A nanobody against an HPt domain protein

The starting design was a nanobody seated against helices of an HPt domain-containing protein from Cereibacter changlensis. All structures and binding effects described here come from computation, and none was measured at the bench.

Target: MIEWARVEELRSEVGPENFPEVVALFLEETDAAMAALNPDAGPAKVRQALHFLKGAALNLGLRGVVALCRQEERCATCGSPIPFDFVALTDTYLRSRAELLAGLPDEIPGQIRNSASASSPVISR

Starting nanobody: DVQLVESGGGLVQPGGSLRLSCAASESISHTTSGAWYRQGPGEQRELVAVIFSYDFKLYADSVKGRFTISRDNAKNMVYLLMSNLRPEDTAVYYCNRRKSGPWGQGTQVTVSS

Co-folded model of the target and the binder:
């Protein structure tokens, strides 16, 4: 689930010539954040990772990812001990990543495109 | 047209630190990105770091962990803190929002023993 109006705004902000590299850098950072997201890590480290991921997702237009990050923040504010759903977040991220790359096939380095299935499962770290 | 003026460059030893500053002629909104680029001798201009809305920051792999981009909206400034400098960081550094906009004169950083 992609906010394409935001993707086009990002393209305008950084310029068309820089946009492919900027998207690649975003995805490198979000891939790393997803890989570092560990269900066994303490709540502070999980919150730090979610905050980072939300910031990236807002700027890259990953609307589905933003919604899940915000849901976790609201639950923490209520004091409810609802377990964070790492599977739902990982699935939403991978789908959003694939949808984004499918919309930009000729502008993104092939390395980032080819690693989408290999580099991001939280379980693999 | 927003004018961006770079300063803070100089000659520094390997392992040293510098802070580059970028003054904008108009307010930098939280929806407007600030960016640092650099161009080494005989090379193309390359992206170094970008700061976006909500203070989200991106770095080129070659500088990640060594450079920090930041901004001060009240002072209309964007900064690049460079630490652990290496000879390959020698370049003219430019502040800009997008490549197609006007480029300033830049600020020279020279890392030499």
């Amino acid at each position: 689930m992609i906010e394409w109006a935001r993707v086009e705004e990002l393209r305008s902000e950084v310029g068309p010539e820089n946009f492919p590299e900027v998207v690649a850098l975003f995805l490198e950072e979000t891939d790393a954040a997803m890989a570092a997201l560990n269900p066994d890590a303490g709540p502070a480290k999980v919150r730090q990772a979610l905050h980072f991921l939300k910031g990236a997702a807002l700027n890259l237009g990953l609307r589905g990812v933003v919604a899940l990050c915000r849901q976790e923040e609201r639950c923490a504010t209520c004091g409810s001990p609802i377990p964070f759903d790492f599977v739902a977040l990982t699935d939403t991220y991978l789908r959003s990543r694939a949808e984004l790359l499918a919309g930009l096939p000729d502008e993104i380095p092939g390395q980032i495109r080819n690693s989408a299935s290999a580099s991001s499962p939280v379980i693999s770290r | 047209d927003v004018q961006l003026v770079e300063s803070g460059g100089g000659l520094v030893q390997p392992g040293g630190s510098l802070r580059l500053s970028c003054a904008a002629s108009e307010s930098i909104s939280h929806t407007t990105s600030g960016a640092w680029y650099r161009q080494g001798p005989g090379e193309q201009r390359e992206l170094v770091a970008v700061i976006f809305s909500y203070d989200f920051k991106l770095y080129a792999d070659s500088v990640k962990g060594r450079f920090t981009i930041s901004r001060d909206n009240a002072k209309n400034m964007v900064y690049l803190l460079m630490s652990n400098l290496r000879p390959e960081d020698t370049a003219v550094y430019y502040c800009n929002r997008r490549k197609s906009g006007p480029w300033g004169q830049g600020t020279q950083v020279t890392v030499s023993s």

Residues are numbered sequentially along each chain, without an antibody numbering scheme. In CDR2, the binder's F52 lay against target L10, V14, V22, F26 and N59, its F56 against target F26, F52, G55 and A56, and its L58 against target L25, F26 and E29. Binder Y54 touched target L58, and the backbone of binder S53 hydrogen-bonded to target N59. From CDR3, R98 reached target S12, E13 and V14. In the framework, Y37 hydrogen-bonded to target N18, L47 met target E21, K64 formed a salt bridge with target E29, and D61 sat near the like-charged target E28.

Mutations always refer to the binder. Each candidate was built on and compared with the reference, the best design up to that point.

The first candidate, F56L, was predicted to be damaging. The phenylalanine had rested on target F26, F52, G55 and A56, and with leucine no reliable pose emerged. Glycine and alanine leave a shallow surface that a flat ring can cover, and the smaller, branched leucine probably covered it less well.

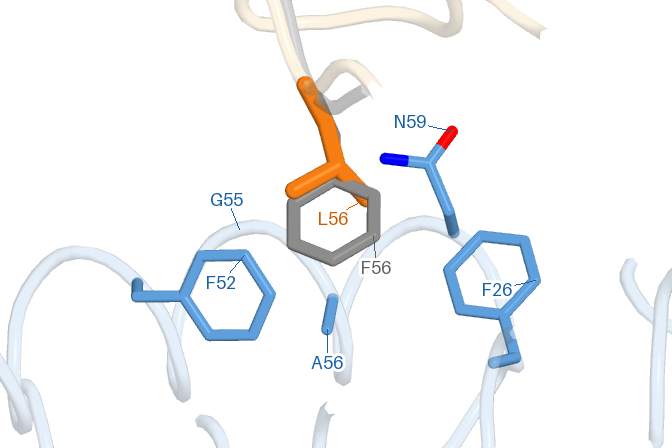
F56L is shown with the old side chain in gray, the new one in orange and target residues, including F26, F52, G55 and A56, in blue. Throughout, dashed lines are the polar contacts of just the one model drawn; the text counts only contacts that most of the models share.

S53R+F56L+Y59L also scored below the reference. Originally S53 had bonded to target N59 through its backbone and Y59 had grazed target L25, but this candidate could not be placed with confidence. Since F56L had been unfavorable alone, little could be learned about the other two mutations.

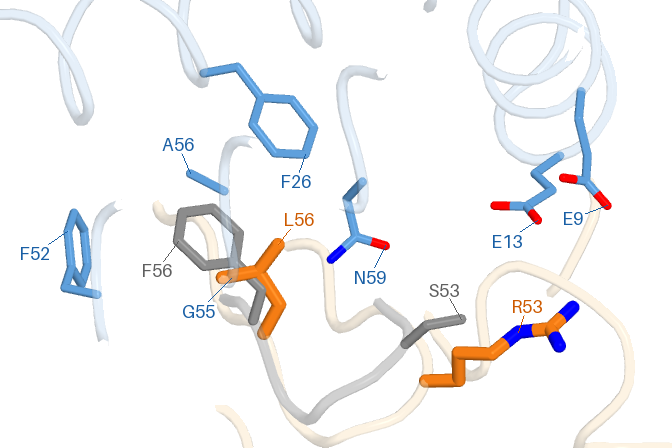
S53R and F56L are overlaid on the earlier pose, near target E9, E13, F26 and N59.

F52Y+Y54S was expected to be a weaker binder, and its position on the target was uncertain. Tyrosine added a hydroxyl to a ring surrounded largely by hydrophobic target residues, while serine removed the ring that had touched target L58. Either could have been responsible.

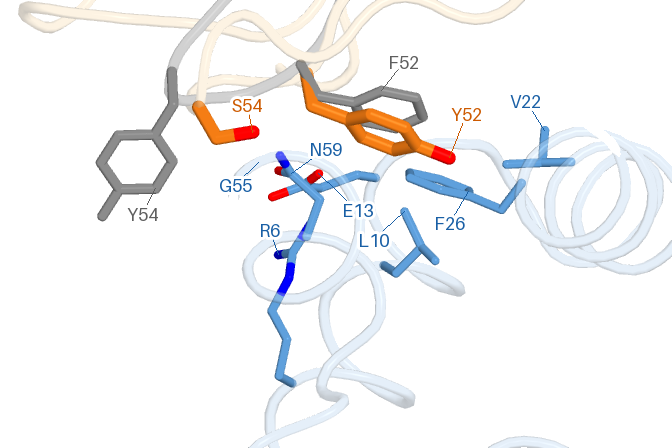
F52Y and Y54S are laid onto the earlier pose, with target L10, V22, F26 and N59.

F52G was predicted to be damaging as well. Glycine left no side chain to meet target L10, V14, V22 and F26, and no dependable pose was found. That greasy patch apparently needed something to cover it.

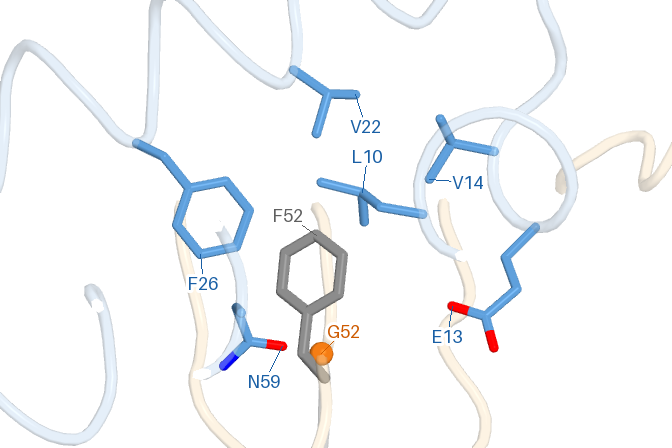
F52G is shown beside target L10, V14, V22 and F26.

F52K likewise scored below the reference, without a settled binding mode. Lysine has a long hydrocarbon stem, but its charged tip is costly to remove from water, which plausibly made it a poor match for the same patch.

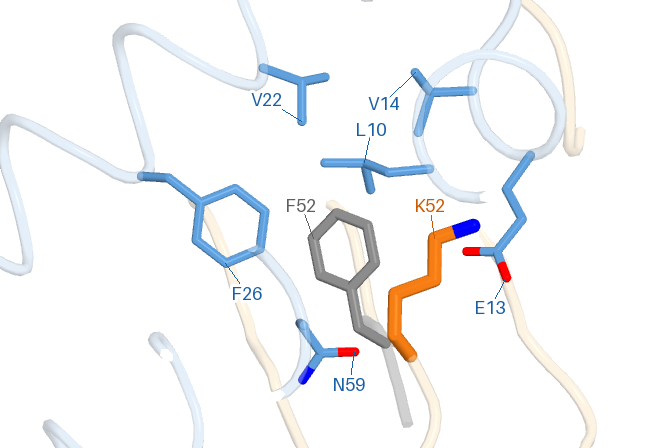
F52K is superimposed on the earlier pose, among target L10, V14, V22 and F26.

K99G was predicted to be advantageous. The CDR3 lysine had only brushed target V14 and E17, whereas the glycine made a backbone-to-backbone hydrogen bond with target E13. Glycine's flexibility may have let the loop settle closer. The gain came although binder Y37 lost its bond to target N18, and binder L47 and L58 lost contact with target E21 and E29, respectively. This candidate became the reference.

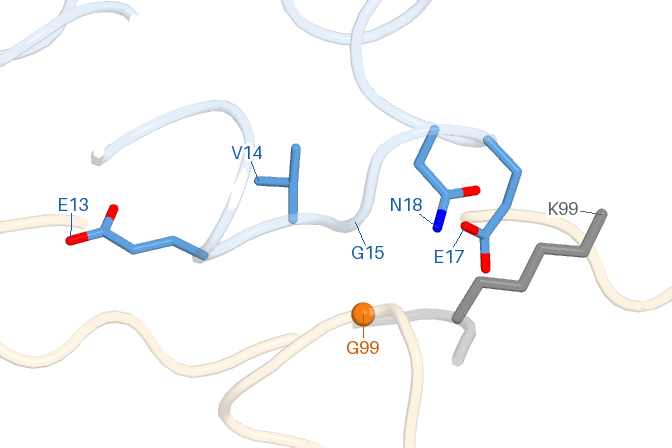
K99G is shown with target E13, V14, E17 and N18.

T32D+S33P+Y59F was predicted to be tolerated, scoring about level with the reference. In CDR1, proline rested on target E13, which serine had scarcely reached, and position 32 had no steady contact before or after. Position 59 still grazed target L25, and binder R98 gained a backbone bond to target G15. The added contacts brought no net benefit, and the mutations were not kept.

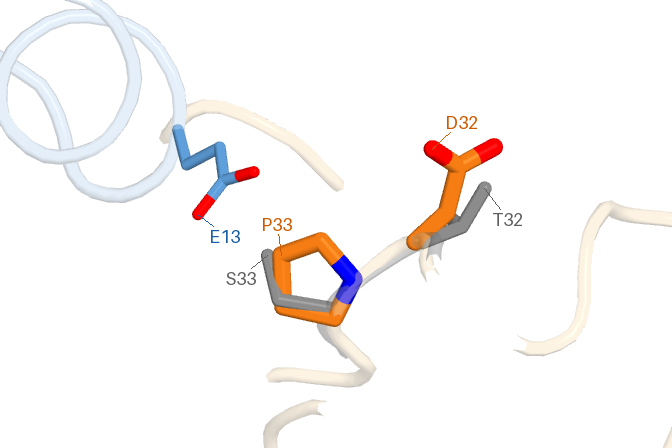
T32D and S33P are shown near target E13.

Y59F alone scored below the reference. Both rings made only glancing contact with target L25, so the interface did not explain the cost of removing the hydroxyl. The result hinted that the two CDR1 mutations had offset a penalty in the previous candidate.

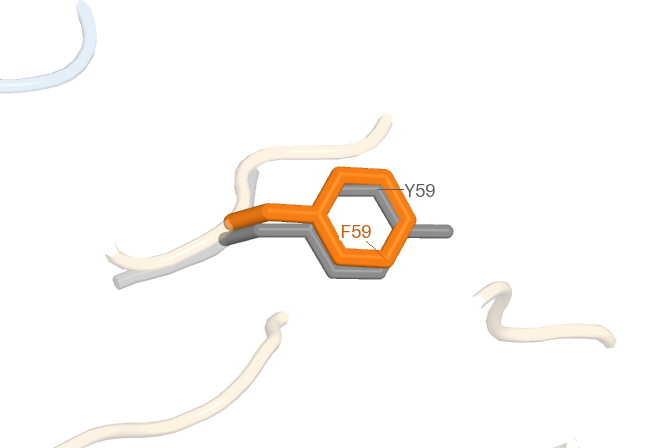
Y59F is shown with no target residue close enough to be drawn.

F56Y+L58N+S100N was expected to be a much weaker binder, and no credible pose was obtained. It brought polar groups to two side chains that had lain against target F26, a likelier cause than the change at S100, which had just skimmed target E17. The individual effects were not separated.

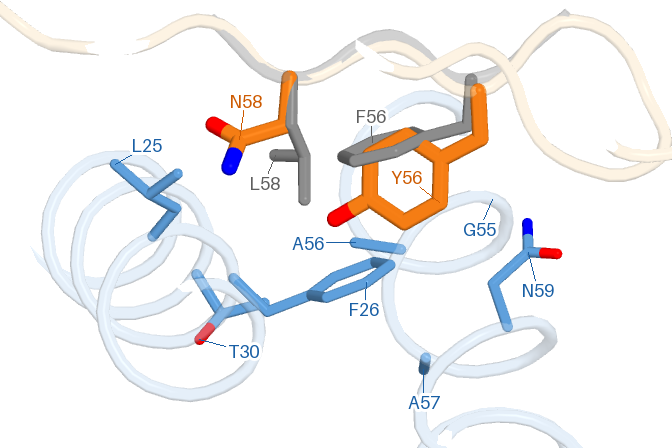
F56Y and L58N are overlaid on the earlier pose, near target L25, F26, G55 and A56.

F56R+L58F+G99Y was predicted to be damaging and could not be docked with any certainty. It put a charge in place of the ring at 56, enlarged the leucine next to target L25 and F26, and replaced the glycine that bonded to target E13. Any of these might have disturbed the fit.

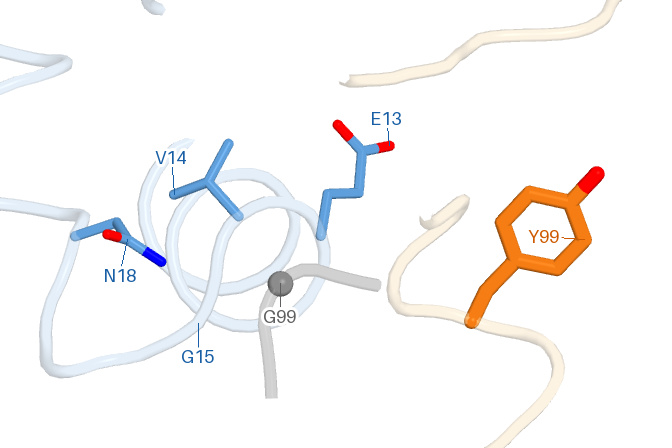
G99Y is laid onto the earlier pose, beside target E13, V14, G15 and N18.

S33P+G34A scored above the reference. Proline again rested on target E13, while position 34 had no steady contact as glycine or alanine. Binder L47 regained target E21 and binder L58 regained target E29, though G99 lost its backbone bond to target E13. Both mutations restrict backbone motion, so they may have steadied CDR1. The pair joined K99G in the new reference.

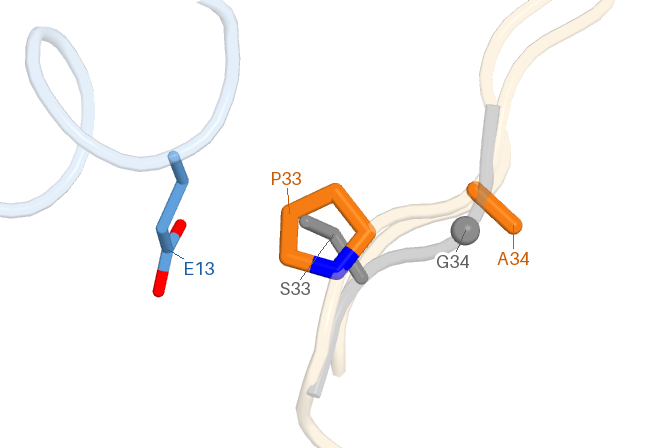
S33P and G34A are shown with target E13.

F52M+Y54D+R98M was expected to be a stronger binder. Methionine at 52 touched target V14 and F26, a narrower footprint than the ring's but still a hydrophobic one. Aspartate at 54 traded contact with target L58 for a hydrogen bond to target N59. M98 lay against target V14 and N18, where the arginine had by then been only loosely engaged.

Meanwhile, binder G99 exchanged a backbone bond to target N18 for one to target V14, binder S53 lost its bond to target N59, and binder L58 left target E29. Two flexible nonpolar chains around target V14 may have suited that surface, but no single mutation could be credited. All three were carried forward.

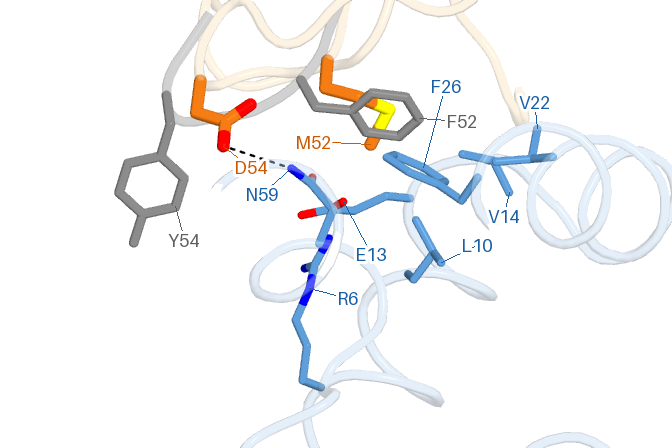
F52M and Y54D are shown with target V14, F26 and N59.

F56P+Y59V+M98R scored far below this reference and had no trustworthy pose. It removed the ring lying on target G55 and A56, shortened the side chain near target L25, and returned a charge to the spot by target V14 and N18. Proline may also have distorted CDR2.

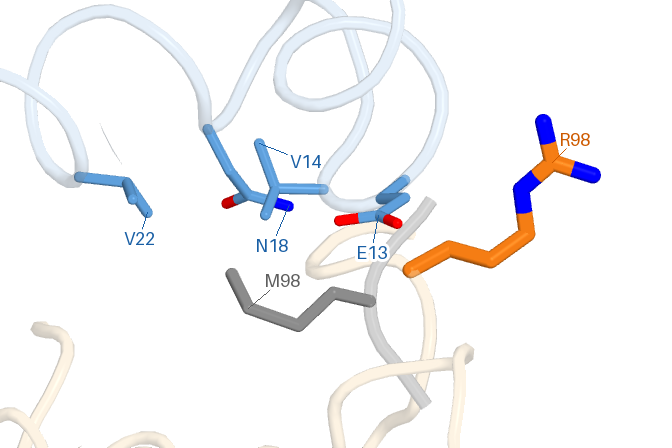
M98R is superimposed on the earlier pose, near target E13, V14, N18 and V22.

M52F+F56R+M98G was predicted to be severely damaging, again with no clear placement. Phenylalanine at 52 had been compatible with earlier poses, so suspicion fell more on the charge at 56 and the loss of M98's contacts with target V14 and N18.

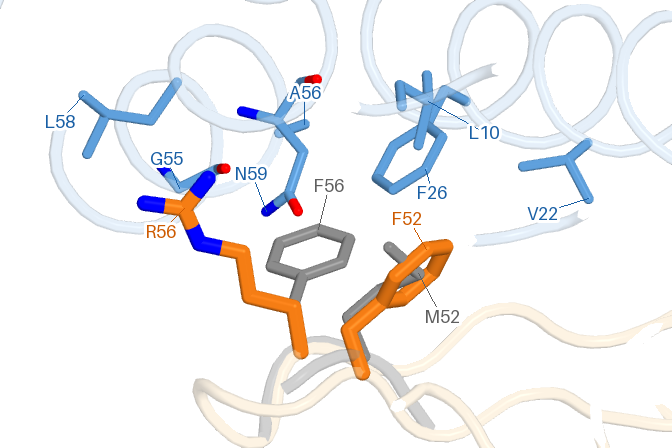
M52F and F56R are overlaid on the earlier pose, with target L10, F26, G55 and A56.

With L58F alone, the design was expected to be a far weaker binder. Leucine had fitted against target L25 and F26, and phenylalanine yielded no convincing pose. Both are hydrophobic, so the larger, stiffer ring was probably the wrong shape for the space.

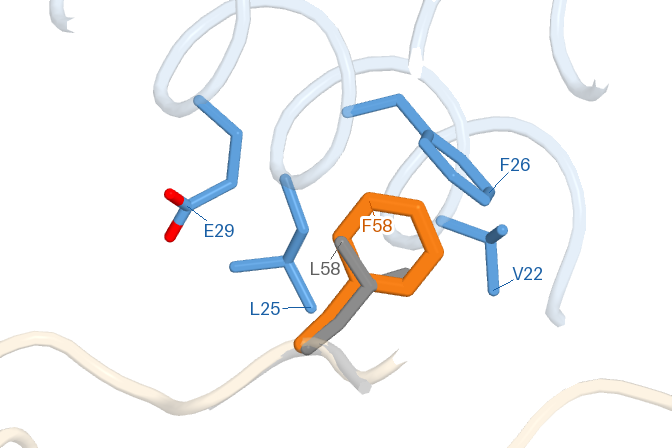
L58F is laid onto the earlier pose, beside target V22, L25, F26 and E29.

P33I+S53G+D54E also scored far below the reference, its pose unresolved. It replaced the proline on target E13, loosened the backbone at 53, which no longer had a steady contact, and lengthened the acid bonded to target N59. Altered loop shape or hydrogen-bond geometry could have explained the drop.

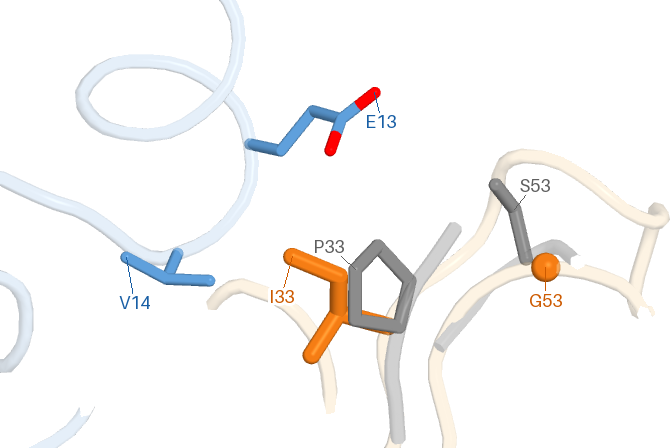
P33I and S53G are superimposed on the earlier pose, near target E13 and V14.

T32D was predicted to be advantageous and was kept. Neither threonine nor aspartate made steady contact with the target, so the contacts offered no explanation. An effect on CDR1 conformation or overall charge was possible.

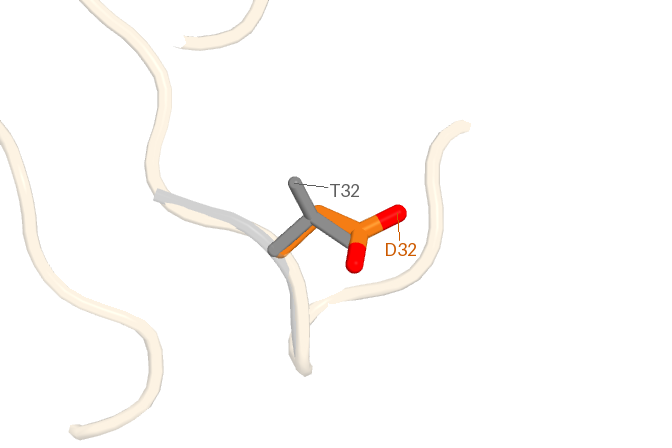
T32D is shown with no target residue near enough to appear.

The best design overall was therefore T32D+S33P+G34A+F52M+Y54D+R98M+K99G. It scored far above the starting nanobody, and its interface was predicted with confidence.

Final nanobody: DVQLVESGGGLVQPGGSLRLSCAASESISHTDPAAWYRQGPGEQRELVAVIMSDDFKLYADSVKGRFTISRDNAKNMVYLLMSNLRPEDTAVYYCNRMGSGPWGQGTQVTVSS

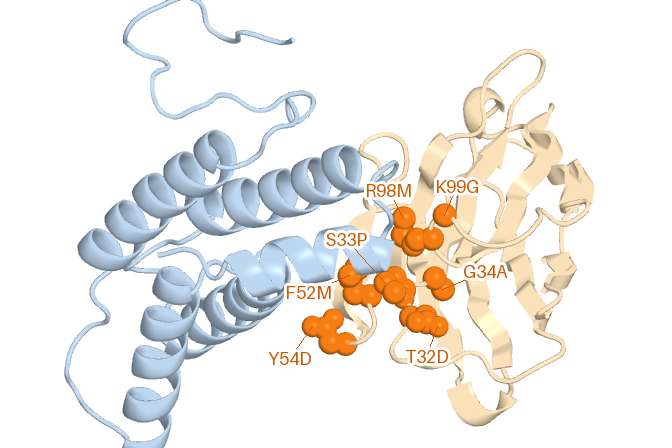
The final complex shows the target in pale blue and the binder in pale orange, with side chains that differ from the start as orange spheres.

Against this target, the predictions favored a hydrophobic center around target F26, with the binder supplying phenylalanine at 56 over target G55 and A56, leucine at 58 beside target L25, and a nonpolar side chain such as methionine at 52. Around that center, the favored combination had M98 on target V14 and N18, glycine at 99, D54 bonded to target N59, and D32, P33 and A34 in CDR1. Framework L47 lay on target E21 and L25, and K64 kept its salt bridge to target E29, though neither position was varied.

The predictions argued against glycine or lysine at binder position 52, a bulky ring at 58, and removing the hydroxyl of Y59. Every candidate that replaced the binder's F56 also scored below its reference, although only leucine was tried there alone.